# Side-chain recognition between a minibinder and a DUF4868 protein

The starting design is an 81-residue minibinder set against a DUF4868 domain-containing protein from Methylocystis, possibly a single domain of it. All structures and outcomes here are computed, and none has been checked by experiment.

Target sequence: MHFIIDIDSGDTISGWLAPDNPSSVPLFIVSIPGREDIELRANVLREGIRDLGLHATGECGFAISTDLIPDLPNIRDLEIVEAATRLPIYRRFQADLDVARKIFLFDCSVIPQRRIVNEIKNRFSLAYMNSERNGLETTVAIIANPYNQSIFISGRSVLMRYNDLLKEKGYVRAALLREPHEELAERLYFFNFLVREGDAESFAQYTTGARNLLEFARDLPFNDVKALTSAFRASTEQQRRELMSPMTKVFGCDVDEPPKHANVSKALDSLADFEVVGTRERFALFKDLLAGAVGVNILGDEEPVVFQSVKTLASNLAKIGIVNDLLADDLALYSFAEDAINEGLTNPEGMMQREI

Starting binder sequence: MKVNLEKYIDKKGSEVFYYLMLLLSAGEEKYKDDEEKGEKVKKKFLKKLKEAADSDDAKEKFEEIKDEILEALDLEEEEVF

Folding the sequences together gives this model.
Amino acid sequence: MHFIIDIDSGDTISGWLAPDNPSSVPLFIVSIPGREDIELRANVLREGIRDLGLHATGECGFAISTDLIPDLPNIRDLEIVEAATRLPIYRRFQADLDVARKIFLFDCSVIPQRRIVNEIKNRFSLAYMNSERNGLETTVAIIANPYNQSIFISGRSVLMRYNDLLKEKGYVRAALLREPHEELAERLYFFNFLVREGDAESFAQYTTGARNLLEFARDLPFNDVKALTSAFRASTEQQRRELMSPMTKVFGCDVDEPPKHANVSKALDSLADFEVVGTRERFALFKDLLAGAVGVNILGDEEPVVFQSVKTLASNLAKIGIVNDLLADDLALYSFAEDAINEGLTNPEGMMQREI
Amino acid sequence: MKVNLEKYIDKKGSEVFYYLMLLLSAGEEKYKDDEEKGEKVKKKFLKKLKEAADSDDAKEKFEEIKDEILEALDLEEEEVF
Repeated sequence: MHFIIDIDSGDTISGWLAPDNPSSVPLFIVSIPGREDIELRANVLREGIRDLGLHATGECGFAISTDLIPDLPNIRDLEIVEAATRLPIYRRFQADLDVARKIFLFDCSVIPQRRIVNEIKNRFSLAYMNSERNGLETTVAIIANPYNQSIFISGRSVLMRYNDLLKEKGYVRAALLREPHEELAERLYFFNFLVREGDAESFAQYTTGARNLLEFARDLPFNDVKALTSAFRASTEQQRRELMSPMTKVFGCDVDEPPKHANVSKALDSLADFEVVGTRERFALFKDLLAGAVGVNILGDEEPVVFQSVKTLASNLAKIGIVNDLLADDLALYSFAEDAINEGLTNPEGMMQREI
Repeated sequence: MKVNLEKYIDKKGSEVFYYLMLLLSAGEEKYKDDEEKGEKVKKKFLKKLKEAADSDDAKEKFEEIKDEILEALDLEEEEVF
């Protein structure tokens, strides 16, 4: 979908939204704490948006005034969402509560790290988790939002699609990397659980680009290195494509591009330009680096949960040559990132040069 | 009994998944020779986790359920986390 907020003058809020179906008239929900939600159908003609081919009739604009909400200028906390998707498109900035920064945290974890980002919802005007679940146009509209200056985005969206726009719009770009055997181990445990116990909605939500990996994980013998080796040897080409190097895919590949050696170099060049690069294994350092880049600590005291069974599986996976071949690009990426982080800690001038 | 992971993860945090993972992996090993008893234990705690997820004090209830799972499986927290 496409959307823009034109203005919030205090007594008037106006904008437009073109849904993915260009023939549908959008509905908006206006939410004010302690009040009943207000449903608003688009009723302002936007001939320019119709003429661009973004909406069939141009009936995609809205205006909210004191005619609808008599005390509109005095409301501190007001949110507007698109009704069909519940996607937030606007929230009034609260200078005493909201962080006046725009942040994109790239976290390649398949398990949403809600523990570390739940506190963020109350620190930003707008917060978007699981960014990879949104389409290209929607993600561009979120990033490019000209009216909100307090935005937090997290997820495993493909960097190549958005990096230039993120830089243009002044985003703090942060990457949270993970030891590749531990990432794979957690992902295999999660998919084994999902295929055995997940409902149809959970299946649909978590399996985009990973359907063949779910089949692979179904009966995987986590505690038997010989049986694991046999399972990986029997994997299909499609399963191997879904297993291989997810961090290199996020930072160094286009959508559906398989990782190659050159993609590691591309990922490293991109990460060298990020404001923050850290690891889950040194999460306290990542929090400090992010606080330095943002100007305030936004992650609080919460830390990622670590399961001992995930560490044990990671140790078993590291003994398997086929697994190390599948993870070769991520192992290289992670090793270079660790070296750069360690050089920055022992040589602060080197760290600043890398971050630039 | 199938689990909606998004309902729990989005509302109550990722620790619910870890409790479910603990219940399934360690519970299956403990009851590998008695599948009927293992299934009863699994259903009991899945029901408790679902009821806790719908409560106003879900976080406190999840911590209690974690301790009950560890006790039922004869595990210490430092063995798992």

The binder's second helix lies across the target's Tyr189, Phe190, Phe193 and Phe307. Its N-terminal loop pairs with the target backbone at Glu197 and Asp199, and its first helix begins beside target Ser202. Its C-terminal tail meets the target loop carrying Val305 and Phe307. Salt bridges border this largely hydrophobic contact. Each step edits the binder, working from the best design so far.

## 1. p.Leu24Phe

Binder Leu24, in the second helix, rests against target Phe193 and Glu197. The edit substitutes an aromatic ring.

The change is predicted to weaken binding, and leucine stays. The variant cannot be placed reliably on the target, so its contacts offer no explanation.

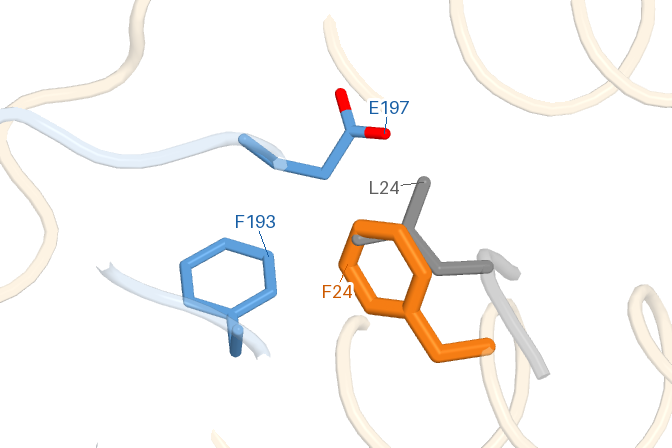
The p.Leu24Phe edit, with the old side chain in gray, the new one in orange and target Phe193 and Glu197 in blue. These views use one predicted model apiece and draw its polar contacts as dashes; the description keeps to bonds found in a majority of the models.

## 2. p.Tyr18Met

Flexible methionine replaces binder Tyr18, a second-helix residue that lies against target Val305 and Phe307.

Binding is predicted to weaken greatly, and the edit is dropped. No dependable bound arrangement emerges. The target loop may need the broad, rigid surface of a ring.

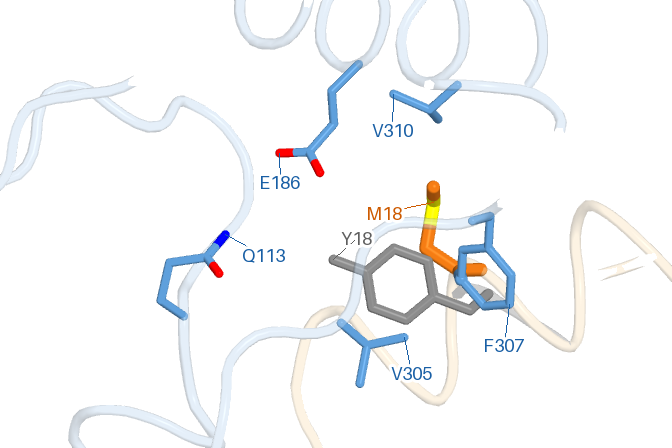
The p.Tyr18Met edit among target Gln113, Glu186, Val305, Phe307 and Val310.

## 3. p.Glu79Lys and p.Phe81Leu

In the binder's tail, Glu79 only grazes target Gln308, while Phe81 leans on target Val305 and Phe307. One edit reverses a charge and the other removes a ring.

Together they are predicted to weaken binding sharply, so neither is kept. The variant's placement is uncertain. Lost aromatic packing is a plausible cause, but it cannot be separated from the charge reversal.

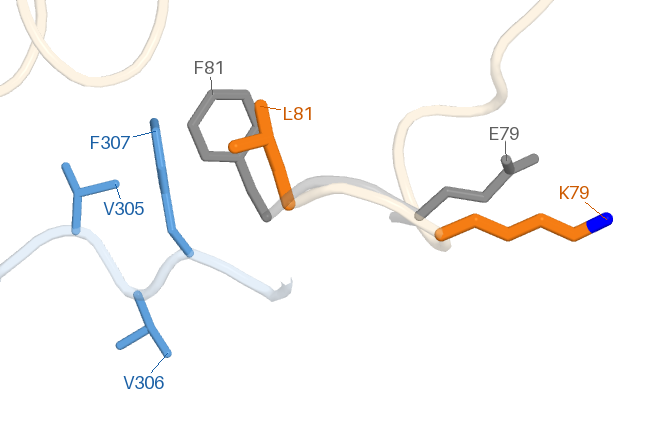
The p.Phe81Leu and p.Glu79Lys edits with target Val305, Val306 and Phe307.

## 4. p.Lys12Phe

Binder Lys12, in the first helix, has no lasting contact with the target. It becomes a hydrophobic phenylalanine.

This edit is predicted to strengthen binding and is carried forward. Phe12 finds no steady partner on the target either. Elsewhere, binder Val3, Phe17 and Tyr18 gain contact with target Phe193, Tyr189 and Glu186, respectively, while the N-terminal loop loosens its hold on target Asp199. The effect is probably indirect, perhaps through the way the binder's helices settle together.

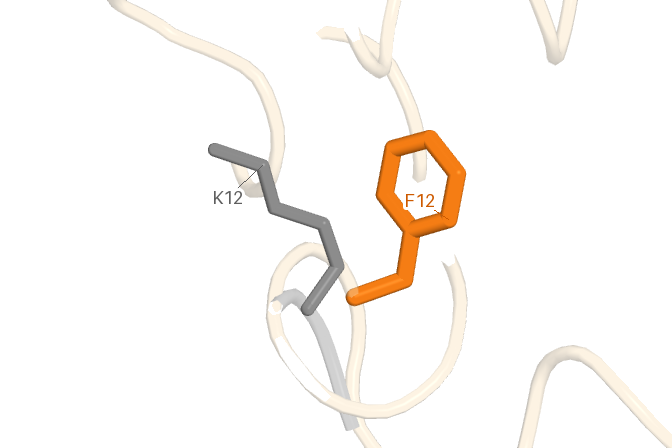
The p.Lys12Phe edit, with the old binder laid onto the new pose and no target residue near enough to draw.

## 5. p.Ser25Asp

This edit places a negative charge in the second helix, where binder Ser25 makes no consistent contact with the target.

Predicted binding strengthens, and Asp25 joins the best design so far. Its carboxylate forms a salt bridge with target Arg196. The gain likely comes from this pairing at the edge of the hydrophobic patch, which a neutral serine cannot provide.

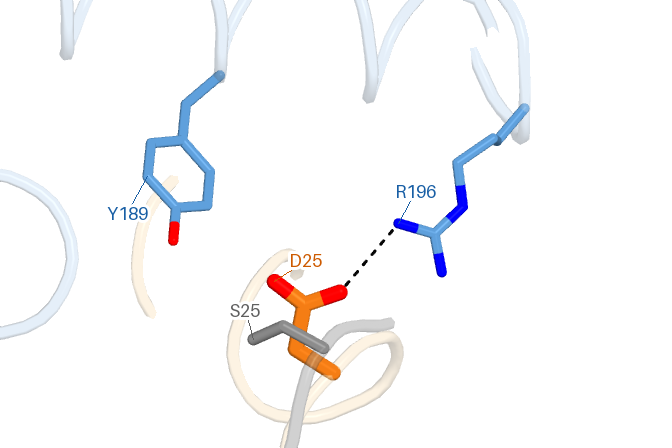
The p.Ser25Asp edit beside target Tyr189 and Arg196.

## 6. p.Glu6Ala and p.Leu24Phe

Binder Glu6, in the first helix, forms a salt bridge with target Arg133. Binder Leu24 now touches target Phe193, Arg196 and Glu197.

The pair is predicted to strengthen binding, and both edits are retained. Ala6 sits against target Ser202 and makes a backbone hydrogen bond to it, while Phe24 contacts target Phe193 and Glu197. Binder Asn4 and Leu5 gain hydrogen bonds to target Glu201 and Ser202, although contacts with target Gln113 and Arg114 are lost.

A small, neutral residue may let the first helix approach the acidic Glu201 more easily. Since p.Leu24Phe alone is unfavorable in step 1, it is tempting to credit alanine, but the surrounding design has changed and neither edit is isolated here.

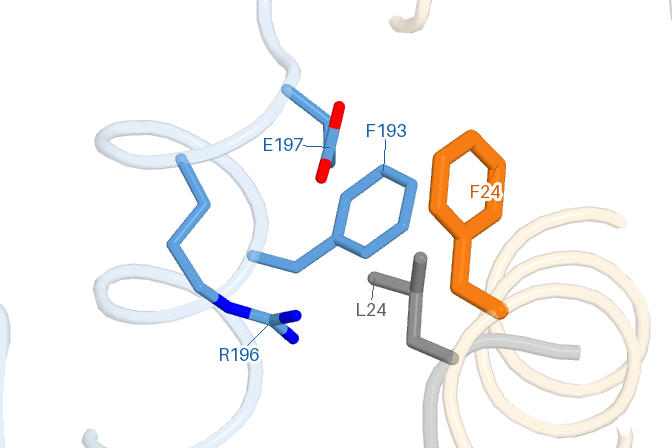
The p.Leu24Phe edit with target Phe193, Arg196 and Glu197.

## 7. p.Tyr18Leu and p.Phe24Ile

Branched aliphatic side chains replace two rings of the second helix. Binder Tyr18 hydrogen-bonds to target Glu186 and covers Val305 and Phe307, while binder Phe24 meets target Phe193 and Glu197.

A large weakening of binding is predicted, and both rings stay. Leu18 reaches target Tyr189, Phe307 and Val310 but cannot make the hydrogen bond. Ile24 keeps only target Glu197, and binder Met21 parts from target Phe307. These losses probably outweigh the contacts gained elsewhere, though each edit's share is unknown.

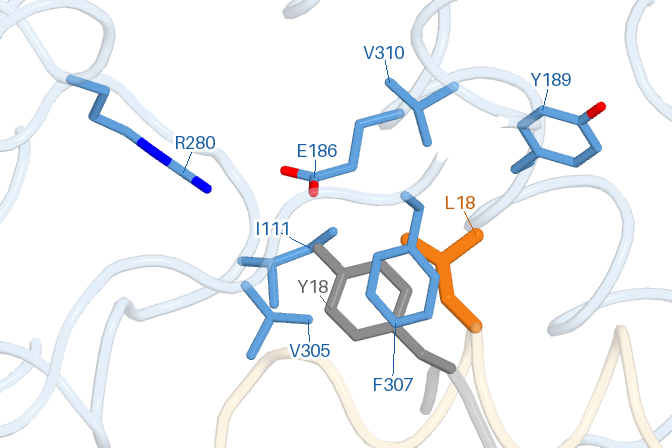
The p.Tyr18Leu edit, with target residues including Glu186, Tyr189, Val305, Phe307 and Val310.

## 8. p.Phe24Tyr

A hydroxyl is added to binder Phe24, whose ring lies against target Phe193 and Glu197.

The addition is predicted to weaken binding and is set aside. Tyr24 keeps the same partners, and binder Ile9 gains contact with target Arg114, so the contacts do not explain the result. The hydroxyl may give up some water without finding a hydrogen bond in return.

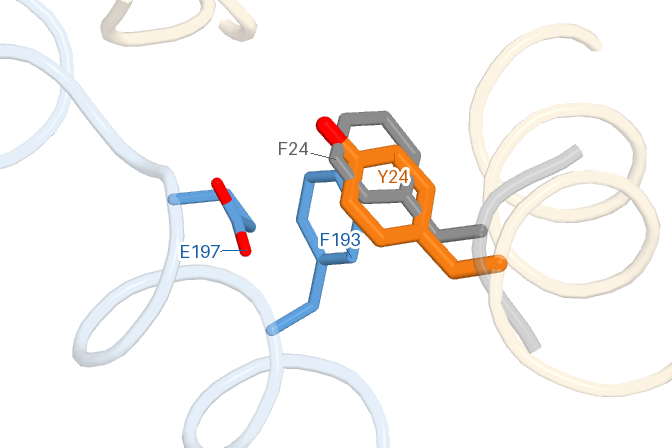
The p.Phe24Tyr edit next to target Phe193 and Glu197.

## 9. p.Leu5Trp

At the start of the first helix, binder Leu5 touches target Phe190 and makes a backbone hydrogen bond to target Ser202. The edit introduces an indole ring.

Predicted binding weakens markedly, so leucine remains. Trp5 preserves the hydrogen bond but lies against target Phe193 and Leu194 instead of Phe190. Neighboring binder Asn4 loses its packing with target Asp199 and its hydrogen bond to Glu201, which suggests that the bulky ring displaces the N-terminal segment.

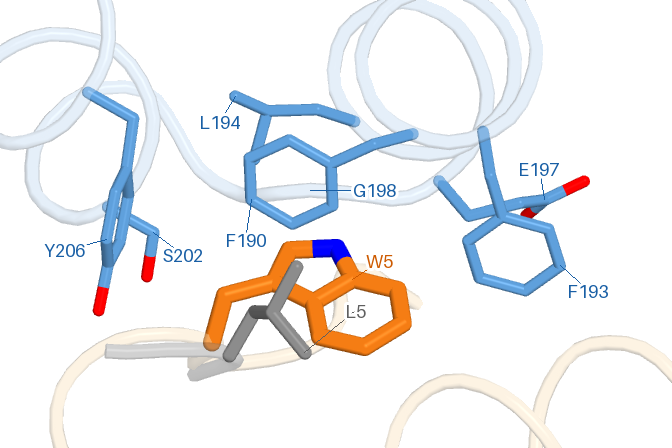
The p.Leu5Trp edit, with target residues including Phe190, Phe193, Leu194 and Ser202.

## 10. p.Leu20Tyr

Tyrosine takes the place of binder Leu20, which meets target Phe193 from the middle of the second helix.

The edit is predicted to weaken binding severely and is not kept. Tyr20 still touches Phe193, but binder Val3 and Ala6 lose their packing against target Glu197 and Ser202. The longer, more polar side chain may fit poorly enough to disturb the N-terminal contacts.

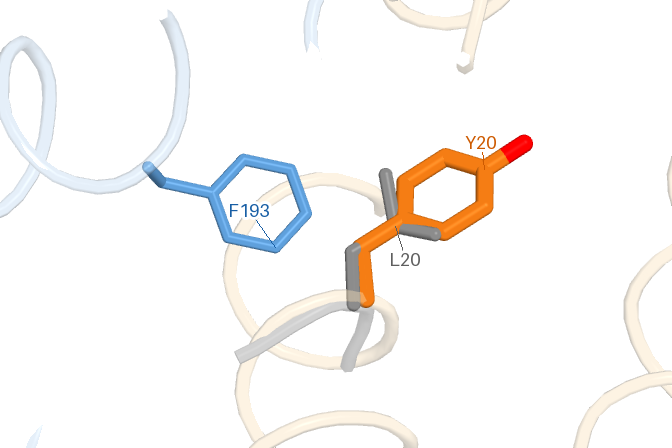
The p.Leu20Tyr edit against target Phe193.

## 11. p.Gly13Gln

Binder Gly13, in the turn between the first two helices, just brushes target Arg114. The edit gives it a polar side chain.

Binding is predicted to weaken substantially, and glycine stays. Gln13 only skims target Arg114, Arg115 and Ile116. Elsewhere, binder Glu28 gains a salt bridge with target Arg196, while binder Asn4, Ala6 and Phe17 each lose an interaction. These mixed changes give no clear cause, but the turn may need backbone angles that glycine adopts most easily.

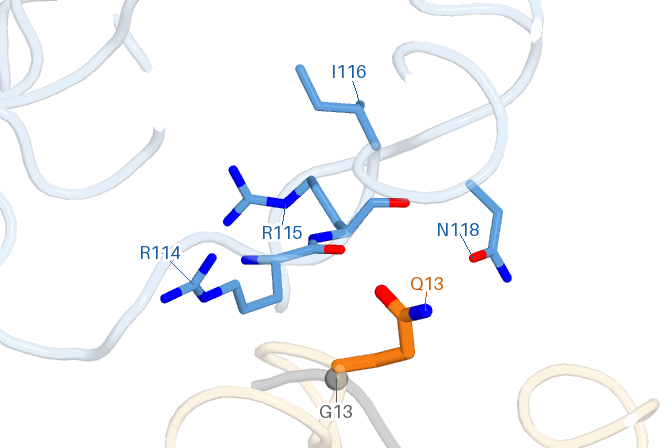
The p.Gly13Gln edit near target Arg114, Arg115, Ile116 and Asn118.

## 12. p.Tyr18Ala and p.Phe24Leu

Binder Tyr18, which engages target Glu186, Val305 and Phe307, becomes alanine. Binder Phe24, beside target Phe193 and Glu197, returns to leucine.

The combination is predicted to weaken binding greatly and is discarded. It yields no trustworthy model of the complex. Leucine at position 24 is compatible with the earlier designs, so loss of the tyrosine is the likelier cause, in keeping with step 2, although this pair cannot establish that.

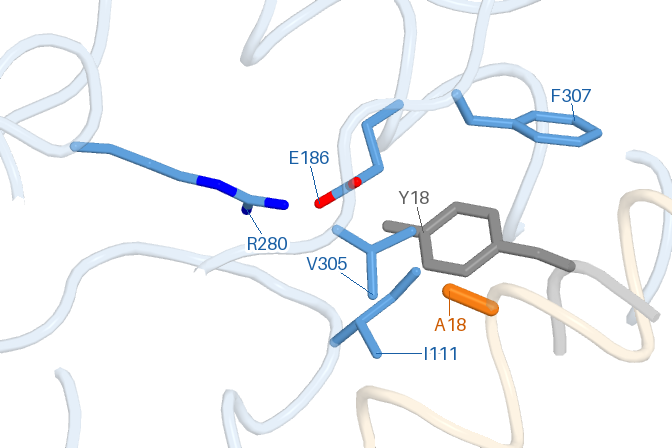
The p.Tyr18Ala edit, with the variant laid onto the earlier design's pose beside target Ile111, Glu186, Arg280, Val305 and Phe307.

## 13. p.Leu5Val

Binder Leu5, with its side chain on target Phe190 and its backbone bonded to target Ser202, is shortened to valine.

Predicted binding is essentially unchanged, and the best design so far keeps leucine. Val5 holds the hydrogen bond and touches target Phe190, Phe193 and Leu194. Binder Ile9 also reaches Phe190, while binder Val3 loses packing with target Glu197. The site appears to accommodate a smaller aliphatic group much more readily than tryptophan.

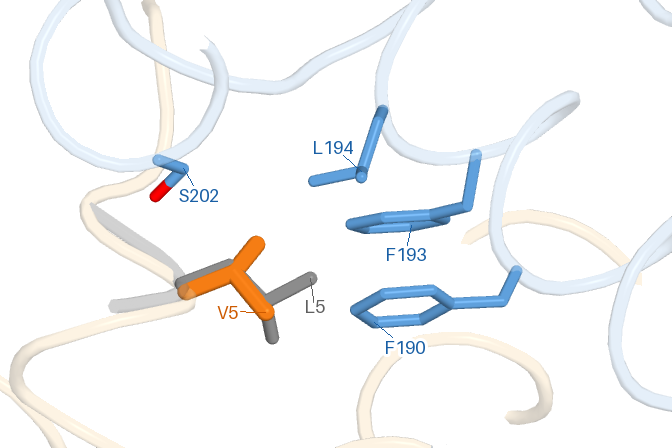
The p.Leu5Val edit among target Phe190, Phe193, Leu194 and Ser202.

## 14. p.Met21Leu

Binder Met21 extends from the second helix to target Tyr189 and Phe307. Leucine is similar in size but branched.

The exchange is predicted to strengthen binding and is adopted. Leu21 keeps both partners and adds target Phe193. Its shape probably fits the space among these rings more closely, with less flexibility to lose on binding.

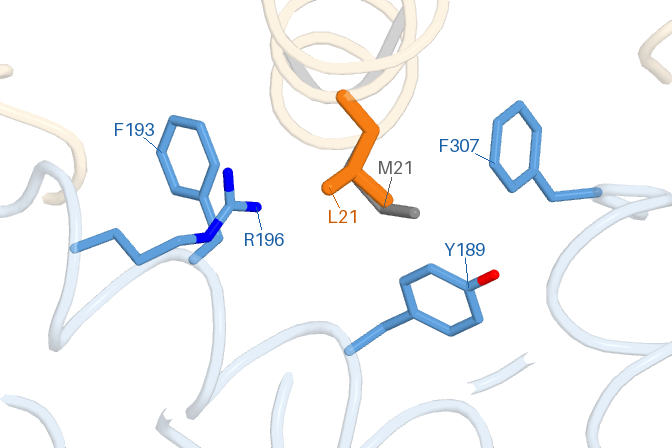
The p.Met21Leu edit with target Tyr189, Phe193, Arg196 and Phe307.

## 15. p.Leu21Phe

Binder Leu21, surrounded by target Tyr189, Phe193 and Phe307, becomes an aromatic residue itself.

This is predicted to weaken binding, so leucine is retained. Phe21 touches the same residues, leaving the difference unexplained by contacts alone. A larger, flat side chain may suit the hollow less well than a compact, branched one.

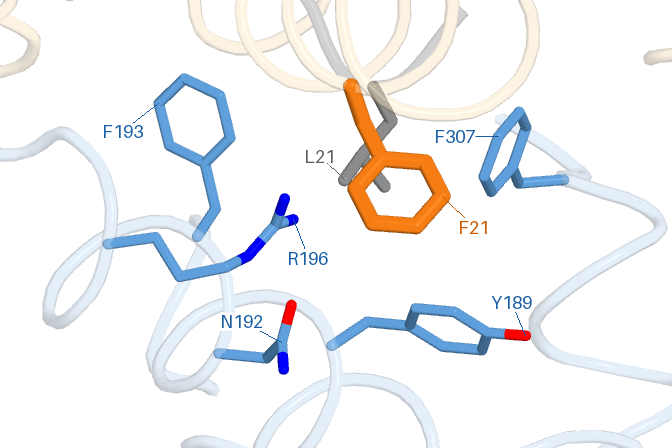
The p.Leu21Phe edit among target Tyr189, Asn192, Phe193, Arg196 and Phe307.

## The best design and what the target favors

The best design overall comes from step 14 and carries p.Glu6Ala, p.Lys12Phe, p.Met21Leu, p.Leu24Phe and p.Ser25Asp. Together these edits are predicted to strengthen binding greatly over the start, and the interface is modelled with confidence.

Final binder sequence: MKVNLAKYIDKFGSEVFYYLLLLFDAGEEKYKDDEEKGEKVKKKFLKKLKEAADSDDAKEKFEEIKDEILEALDLEEEEVF

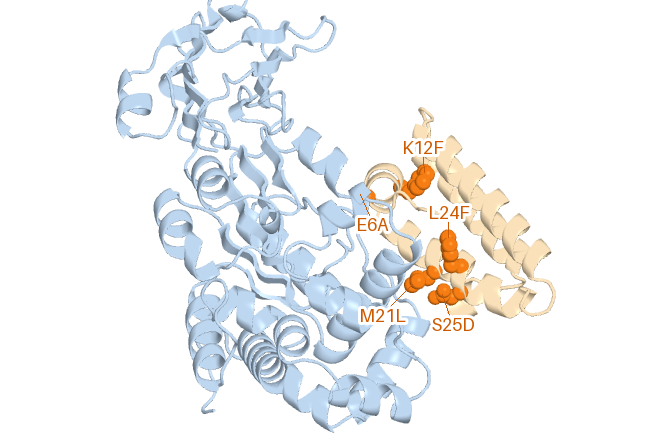
The whole final complex, with the target in pale blue, the binder in pale orange and the side chains that differ from the start as orange spheres.

The predictions favor a hydrophobic helix face, formed by binder Phe17, Tyr18, Leu20, Leu21, Leu22 and Phe24, over the target's Tyr189, Phe190, Phe193 and Phe307. Binder position 18 does best with tyrosine, which combines ring packing with a hydrogen bond to target Glu186. Positions 20 and 21 do best with leucine, and position 5 accepts leucine or valine. Phenylalanine is preferred to tyrosine at position 24, though its advantage over leucine is unproven.

Around this core, the predictions favor binder Asp25 opposite target Arg196, Ala6 in combination with Phe24, and Phe12, which seems to act indirectly. Both ends of the binder make backbone hydrogen bonds to the target, and its Phe81 adds a ring against target Val305 and Phe307. The predictions argue against replacing binder Tyr18, putting bulky rings at positions 5, 20 or 21, exchanging the turn's Gly13 for glutamine, or removing the tail's ring while reversing the charge at position 79.